Client: The target is a methyl-accepting chemotaxis protein from Burkholderiales.

Target sequence: TMDDIGRSARSIADITSVIESIAFQTNILALNAAVEAARAGEQGRGFAVVAAEVRSLAQRSASAAKDIKELIQVSVDQVGDGNRLVQLAGERMNEIDRSIGQVADIIGEISAASAEQSTGIDQVGRAVTQMDQVTQQNAALVEQAAAAATSLDEQAGRLRSAVSVFRLA

Starting minibinder sequence: MKKKKKSKKYVKRFIKKFKKQFEKNFRKNMKVLRKIIRKNPENRELQMLLVKLAKEFRKKVTKIFERGEKAA

Backbone model:
Amino acid sequence: TMDDIGRSARSIADITSVIESIAFQTNILALNAAVEAARAGEQGRGFAVVAAEVRSLAQRSASAAKDIKELIQVSVDQVGDGNRLVQLAGERMNEIDRSIGQVADIIGEISAASAEQSTGIDQVGRAVTQMDQVTQQNAALVEQAAAAATSLDEQAGRLRSAVSVFRLA
Amino acid sequence: MKKKKKSKKYVKRFIKKFKKQFEKNFRKNMKVLRKIIRKNPENRELQMLLVKLAKEFRKKVTKIFERGEKAA
Repeated sequence: TMDDIGRSARSIADITSVIESIAFQTNILALNAAVEAARAGEQGRGFAVVAAEVRSLAQRSASAAKDIKELIQVSVDQVGDGNRLVQLAGERMNEIDRSIGQVADIIGEISAASAEQSTGIDQVGRAVTQMDQVTQQNAALVEQAAAAATSLDEQAGRLRSAVSVFRLA
Repeated sequence: MKKKKKSKKYVKRFIKKFKKQFEKNFRKNMKVLRKIIRKNPENRELQMLLVKLAKEFRKKVTKIFERGEKAA
């Protein structure tokens, strides 16, 4: 149902926010390390390289986590906006598909930031597959929501007509 | 020679302190992450991929510390 998809997306957004927090805290630690390196002058140059590298990785990871969270929020908003979806369905499906591609690219960028430790390509593939399944479910729910919205509009129309009969005097 | 050894020890000490603080912060955040996962069984595969990305982030940061320690 729409509620199940909304809960699922919110839990992923919450997990992504924790990853953003890890990256943010690491960025702050790297900034503090850069200050210590500057105070050490030439003796701190090796440490300054380490601090700059960690900071760069943390900044990219935080930005990627934020971008993933925003893309997930767009998907949740589309599900919750069912009464307008008939006119927007095709455009929103294309936007969701594009958003899934952007998430895969961001995840790949994080995984590739250090060449020595990760084969993140497998992770990207599985995440894309999962998002495609959610996109297909969203498309089906959009169709169901559109049908329900049409039915509600018809019922509202019949109710307005019935009420209008009483207002004629 | 004496300056070179003192500089290497100074850098190694700061890297150790930095690494300790990073690990403490990572452990705290992973506790929060596990709590979210326990309460939300949906999308377990995507949840686990995000956990793996957090762990890969930790590994990459740790590797950078190790490279800095070696270069010192």

Consultant: The structures and binding effects here all come from computation, so experiments might show something different.

Client: What does N40V do to the binder?

Consultant: It brings a large predicted loss. N40, in the loop between the binder's helices, rests against target S11, and with valine no reliable binding pose emerges. A branched, nonpolar side chain may suit this loop poorly.

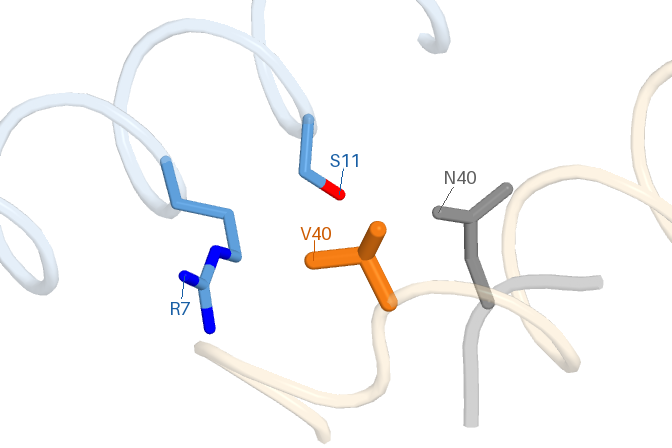
N40V beside target R7 and S11, with the old side chain gray, the new one orange and target residues blue. Dashes in these pictures mark polar contacts in a single prediction; only those that persist from model to model count as bonds in the text.

Client: And E42L, in the same loop?

Consultant: That variant scores far below the parent. E42 only grazes target S8, yet leucine leaves the placement uncertain. So slight a contact doesn't explain it, though the loop may prefer polar residues.

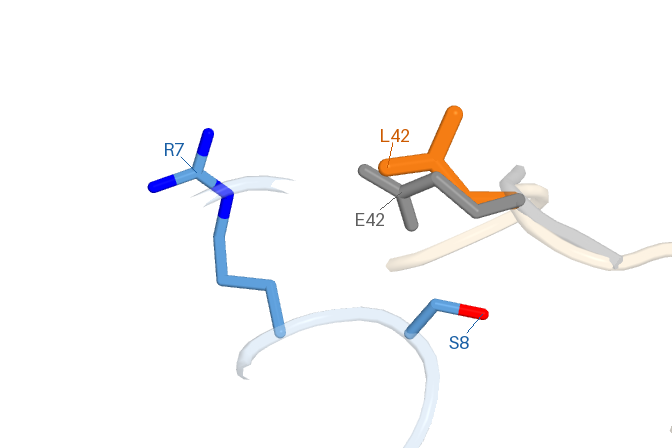
E42L laid onto the parent's pose, near target R7 and S8.

Client: What about L33I, in helix 1?

Consultant: Predicted binding is stronger, and this becomes the parent. Isoleucine keeps leucine's contacts with target I15 and V18, while the binder shifts and its A54 meets target I19. The different branching probably fits this hydrophobic patch more snugly.

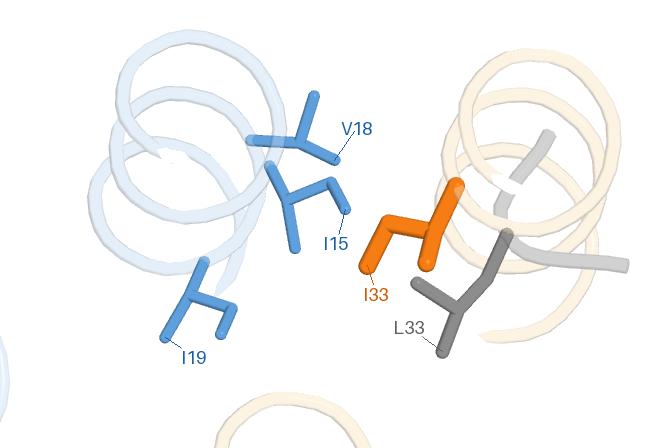
L33I with target I15, V18 and I19.

Client: How does F57V fare?

Consultant: It is predicted to be very damaging. The ring of F57, on helix 2, lies against target I22, A23, T26, L57, A58 and S61. Valine only brushes S61, presumably leaving a hollow in the middle of the interface.

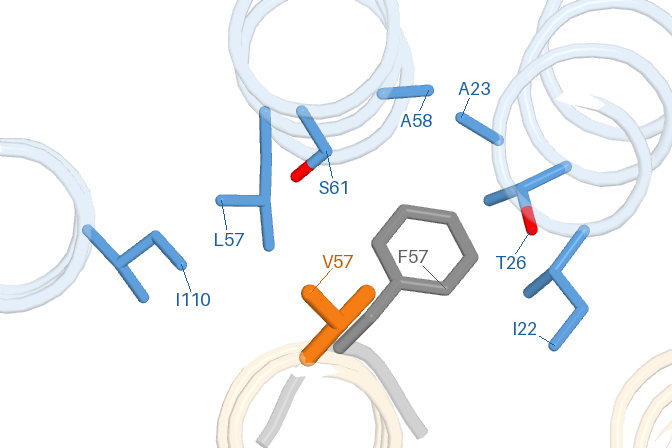
F57V amid target I22, A23, T26, L57, A58 and S61.

Client: What happens with Q47L?

Consultant: It scores below the parent. Q47, on helix 2, leans on target I15. Leucine adds target S11 and I12 as the pose shifts, so wider contact is not enough. Glutamine's polar tip may be useful here.

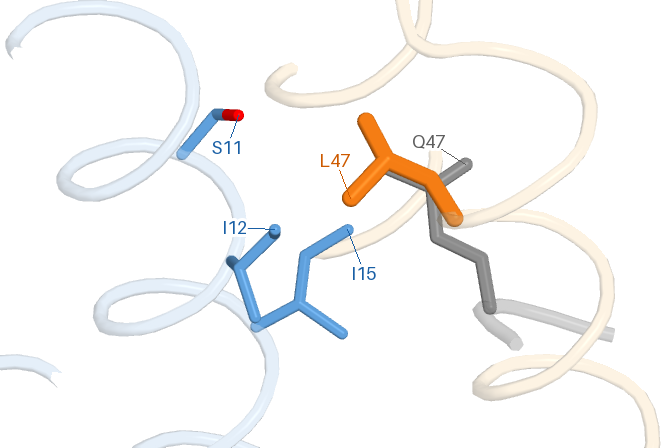
Q47L with target S11, I12 and I15.

Client: And Q47M?

Consultant: That is a predicted loss too. Methionine reaches target I12 and I15, but the binder moves. Although contacts form elsewhere, its V11 leaves target F47 and its V61 leaves target T26. Neither hydrophobic replacement matches glutamine in this parent.

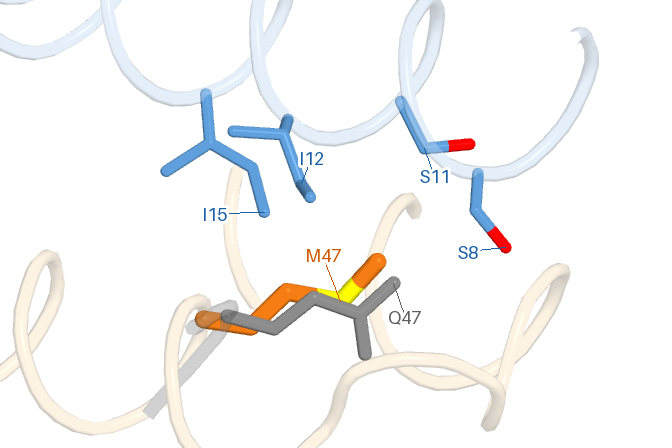
Q47M near target S8, S11, I12 and I15.

Client: Suppose K6D, E42N, L50Y and G68Q come together?

Consultant: Predicted binding is much weaker, with no dependable pose. In the parent, K6 has no lasting contact, E42 sits near the like-charged target D4, L50 nestles against target I12, I15 and I19, and G68 skims target V50. No one mutation can be blamed.

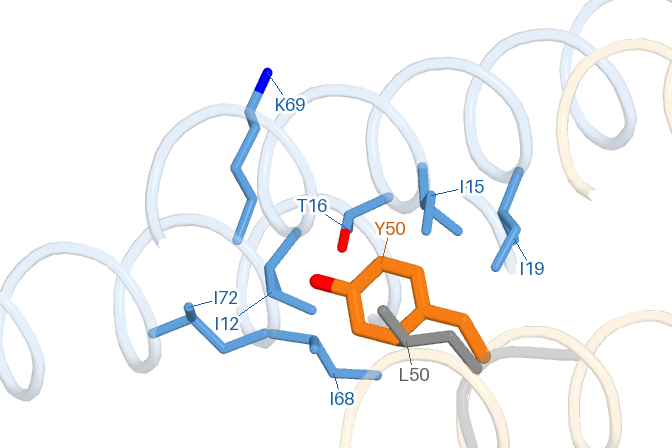
L50Y laid onto the parent's pose, near target I12, I15, T16 and I19.

Client: What of R67K, in helix 2?

Consultant: It is predicted to be tolerated, and the parent stays. Neither side chain holds a steady target contact, and the positive charge is preserved. The pose shifts, letting binder S7 hydrogen-bond to the backbone of target Q43, without a net benefit.

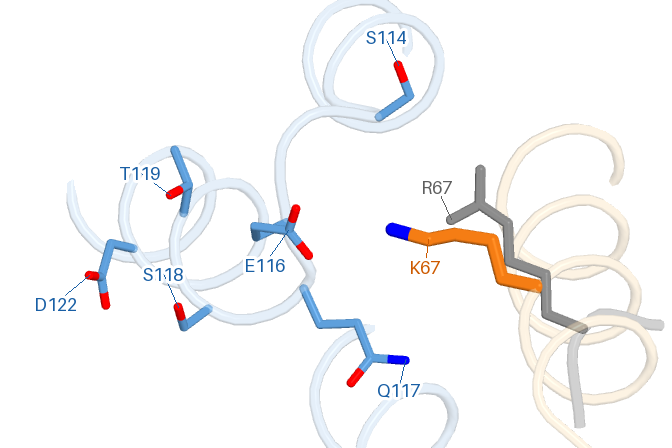
R67K with target Q117, S118, T119 and D122.

Client: And K6D by itself?

Consultant: It scores level with the parent and is not kept. This helix 1 position makes no stable contact with either charge, so K6D alone is unlikely to explain the earlier combination's loss.

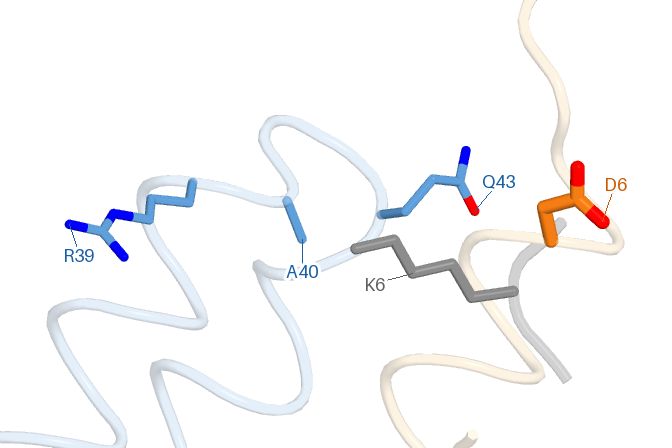
K6D with target R39, A40 and Q43.

Client: How about the binder's I15H?

Consultant: Predicted binding is about unchanged, so isoleucine stays. Both side chains lie against target F47, and in the shifted pose binder V61 picks up target V54. Histidine's ring seems an adequate partner for that aromatic residue.

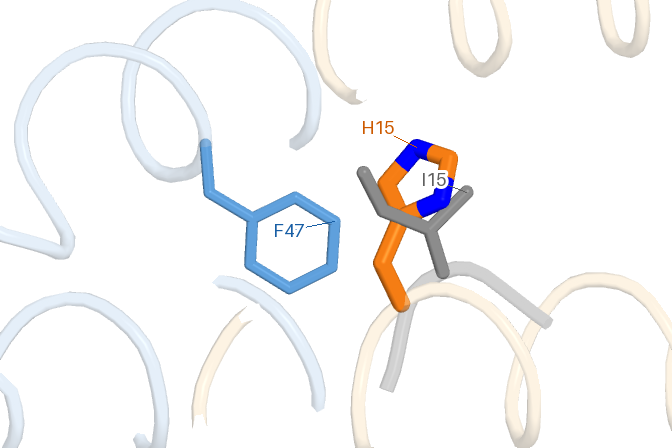
I15H against target F47.

Client: What do Y10W, F14S, N40D and K60E do together?

Consultant: They give a predicted gain, and this variant is the new parent. On helix 1, Y10 only grazed target E36, whereas tryptophan spreads over target A40, Q43, G44 and F47. The small S14 gives up target E36 but keeps F47.

In the loop, D40 adds a hydrogen bond to target S11, which valine's side chain could not offer. Position 60, on helix 2, hardly reaches target L57 with either charge. The binder also shifts, bringing its V11 onto target G46 and its I15 onto target V50. The broad ring and the hydrogen bond are plausible contributors, but neither is isolated.

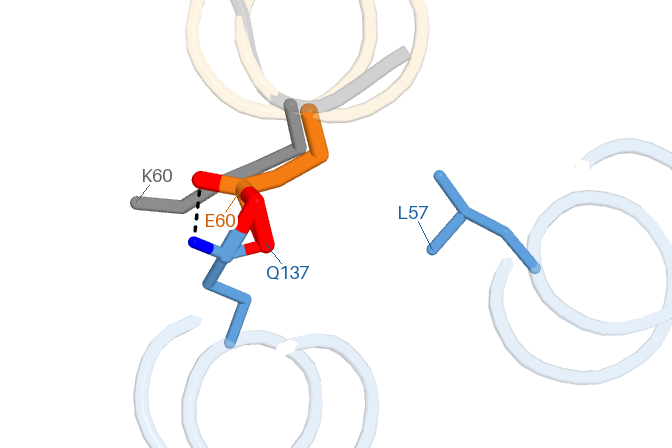
K60E near target L57 and Q137, with the old binder laid onto the new pose.

Client: What about L46E, Q47L, L50Y and K52G, all in helix 2?

Consultant: The set is predicted to be tolerated, but is not carried forward. E46 keeps target I12 and trades A148 and L152 for a hydrogen bond to target S8. L47 loses glutamine's hydrogen bond to target S11 while adding contact with I12. Y50 retains target I12 but loses I15 and I19, and G52 drops a faint touch on target Q144.

Gains and losses may cancel. Evidently Q47L and L50Y are not damaging in every setting.

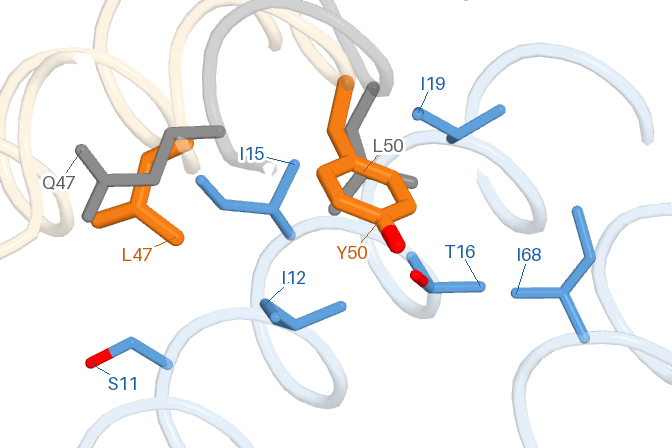
L50Y and Q47L with target S11, I12, I15 and I19.

Client: And K52L alone?

Consultant: There is no real predicted gain or loss, so the parent stands. Lysine skims target Q144 and leucine skims target Q123, suggesting a position too peripheral to matter much.

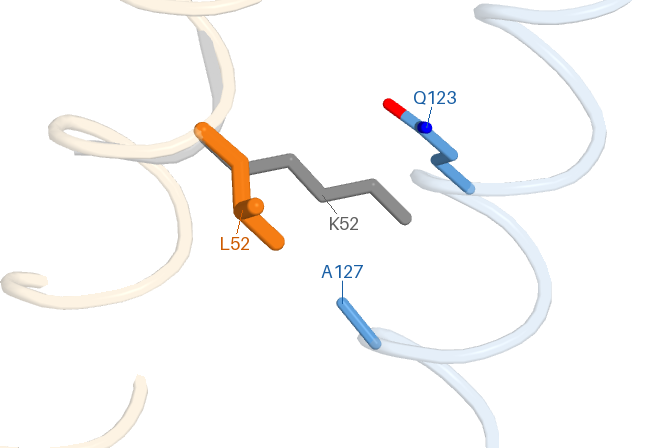
K52L near target Q123 and A127, with the old binder laid onto the new pose.

Client: What does E42T do?

Consultant: It scores about even with the parent and is left out. Threonine turns a glancing contact with target S8 into a hydrogen bond, while binder N43 stops resting against that serine. Polarity may be why it fares better than leucine, but the parents differ, and polar E42N belonged to a damaging set.

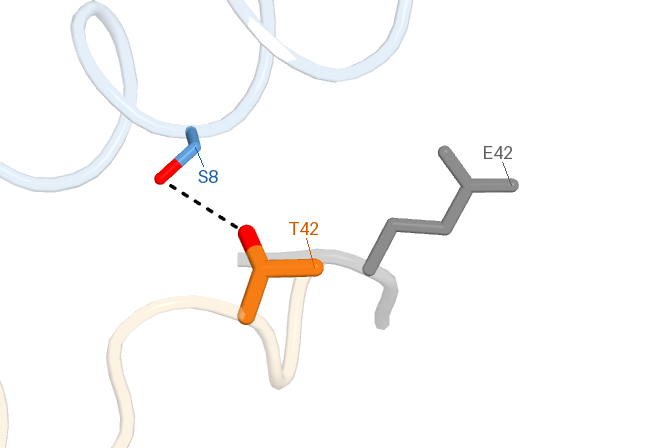
E42T beside target S8.

Client: Suppose D40Y, L49V, A54G and R67W are combined?

Consultant: Predicted binding holds steady, and the parent is retained. Y40 lies against target R7 and S11 without aspartate's hydrogen bond, so that bond appears dispensable here. V49 exchanges target Q144 for V103, and G54 loses a slight touch on target I22.

Where R67 hardly reached target Q130, W67 meets target V49, V50, I121 and D122, hydrogen-bonding to D122 and the I121 backbone. The other mutations may offset that added contact.

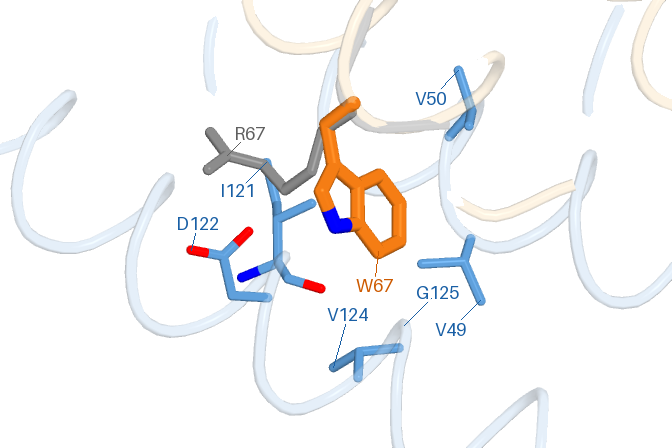
R67W with target V49, V50, I121 and D122, the old binder laid onto the new pose.

Client: And F18Y, F26Y, F57W and R67F?

Consultant: Together they score far below the parent. On helix 1, Y18 gains target N32 and a hydrogen bond to E36 but loses A30 and V54, while Y26 stays on target I22. W57 keeps phenylalanine's partners and hydrogen-bonds to target S61, and F67 reaches target I121.

The pose shifts, separating binder W10 from target Q43 and G44 and breaking binder S7's bond to target Q43. Larger, more polar rings may crowd the central interface, though no single mutation is shown to be responsible.

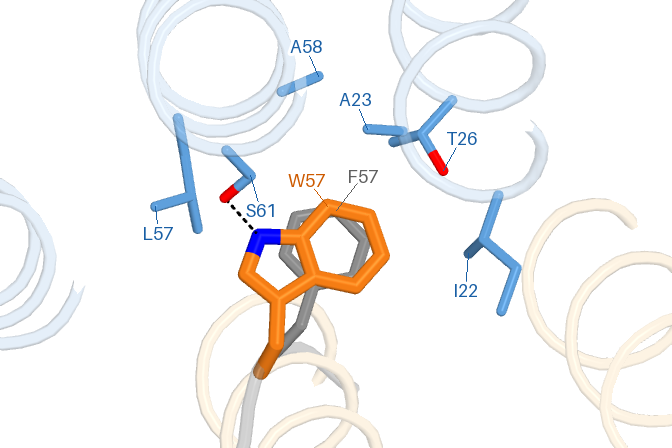
F57W amid target I22, A23, T26, L57, A58 and S61, with the old binder laid onto the new pose.

Client: Which design comes out best overall?

Consultant: The one carrying L33I, Y10W, F14S, N40D and K60E. Its predicted binding is much stronger than the starting design's, with a confidently modelled interface.

Its sequence is: MKKKKKSKKWVKRSIKKFKKQFEKNFRKNMKVIRKIIRKDPENRELQMLLVKLAKEFRKEVTKIFERGEKAA

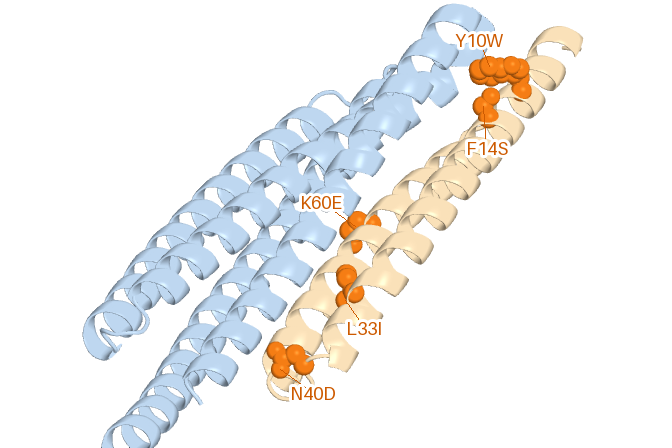
The final complex, with the target pale blue, the binder pale orange and side chains that differ from the start as orange spheres.

Client: So what does this target want from a binder?

Consultant: The predictions favor hydrophobic side chains fitted along its helices. Binder F57 fills the site around target I22, A23, T26 and L57, and F18 covers target L29, A30 and A33. Isoleucine is preferred to leucine at binder position 33, against target I15 and V18, with L46 and L50 nearby on target I12. Binder W10, V11 and I15 gather around target F47, although tryptophan's advantage is seen only in combination.

Near target S8 and S11, the predictions lean toward side chains that can hydrogen-bond, such as binder D40, N43 and Q47. Binder positions 6, 52 and 67 appear forgiving. They argue against shrinking F57 to valine, enlarging the central aromatic rings all at once, placing valine at 40 or leucine at 42, and replacing Q47 alone with leucine or methionine. Extra contacts by themselves do not ensure a predicted gain.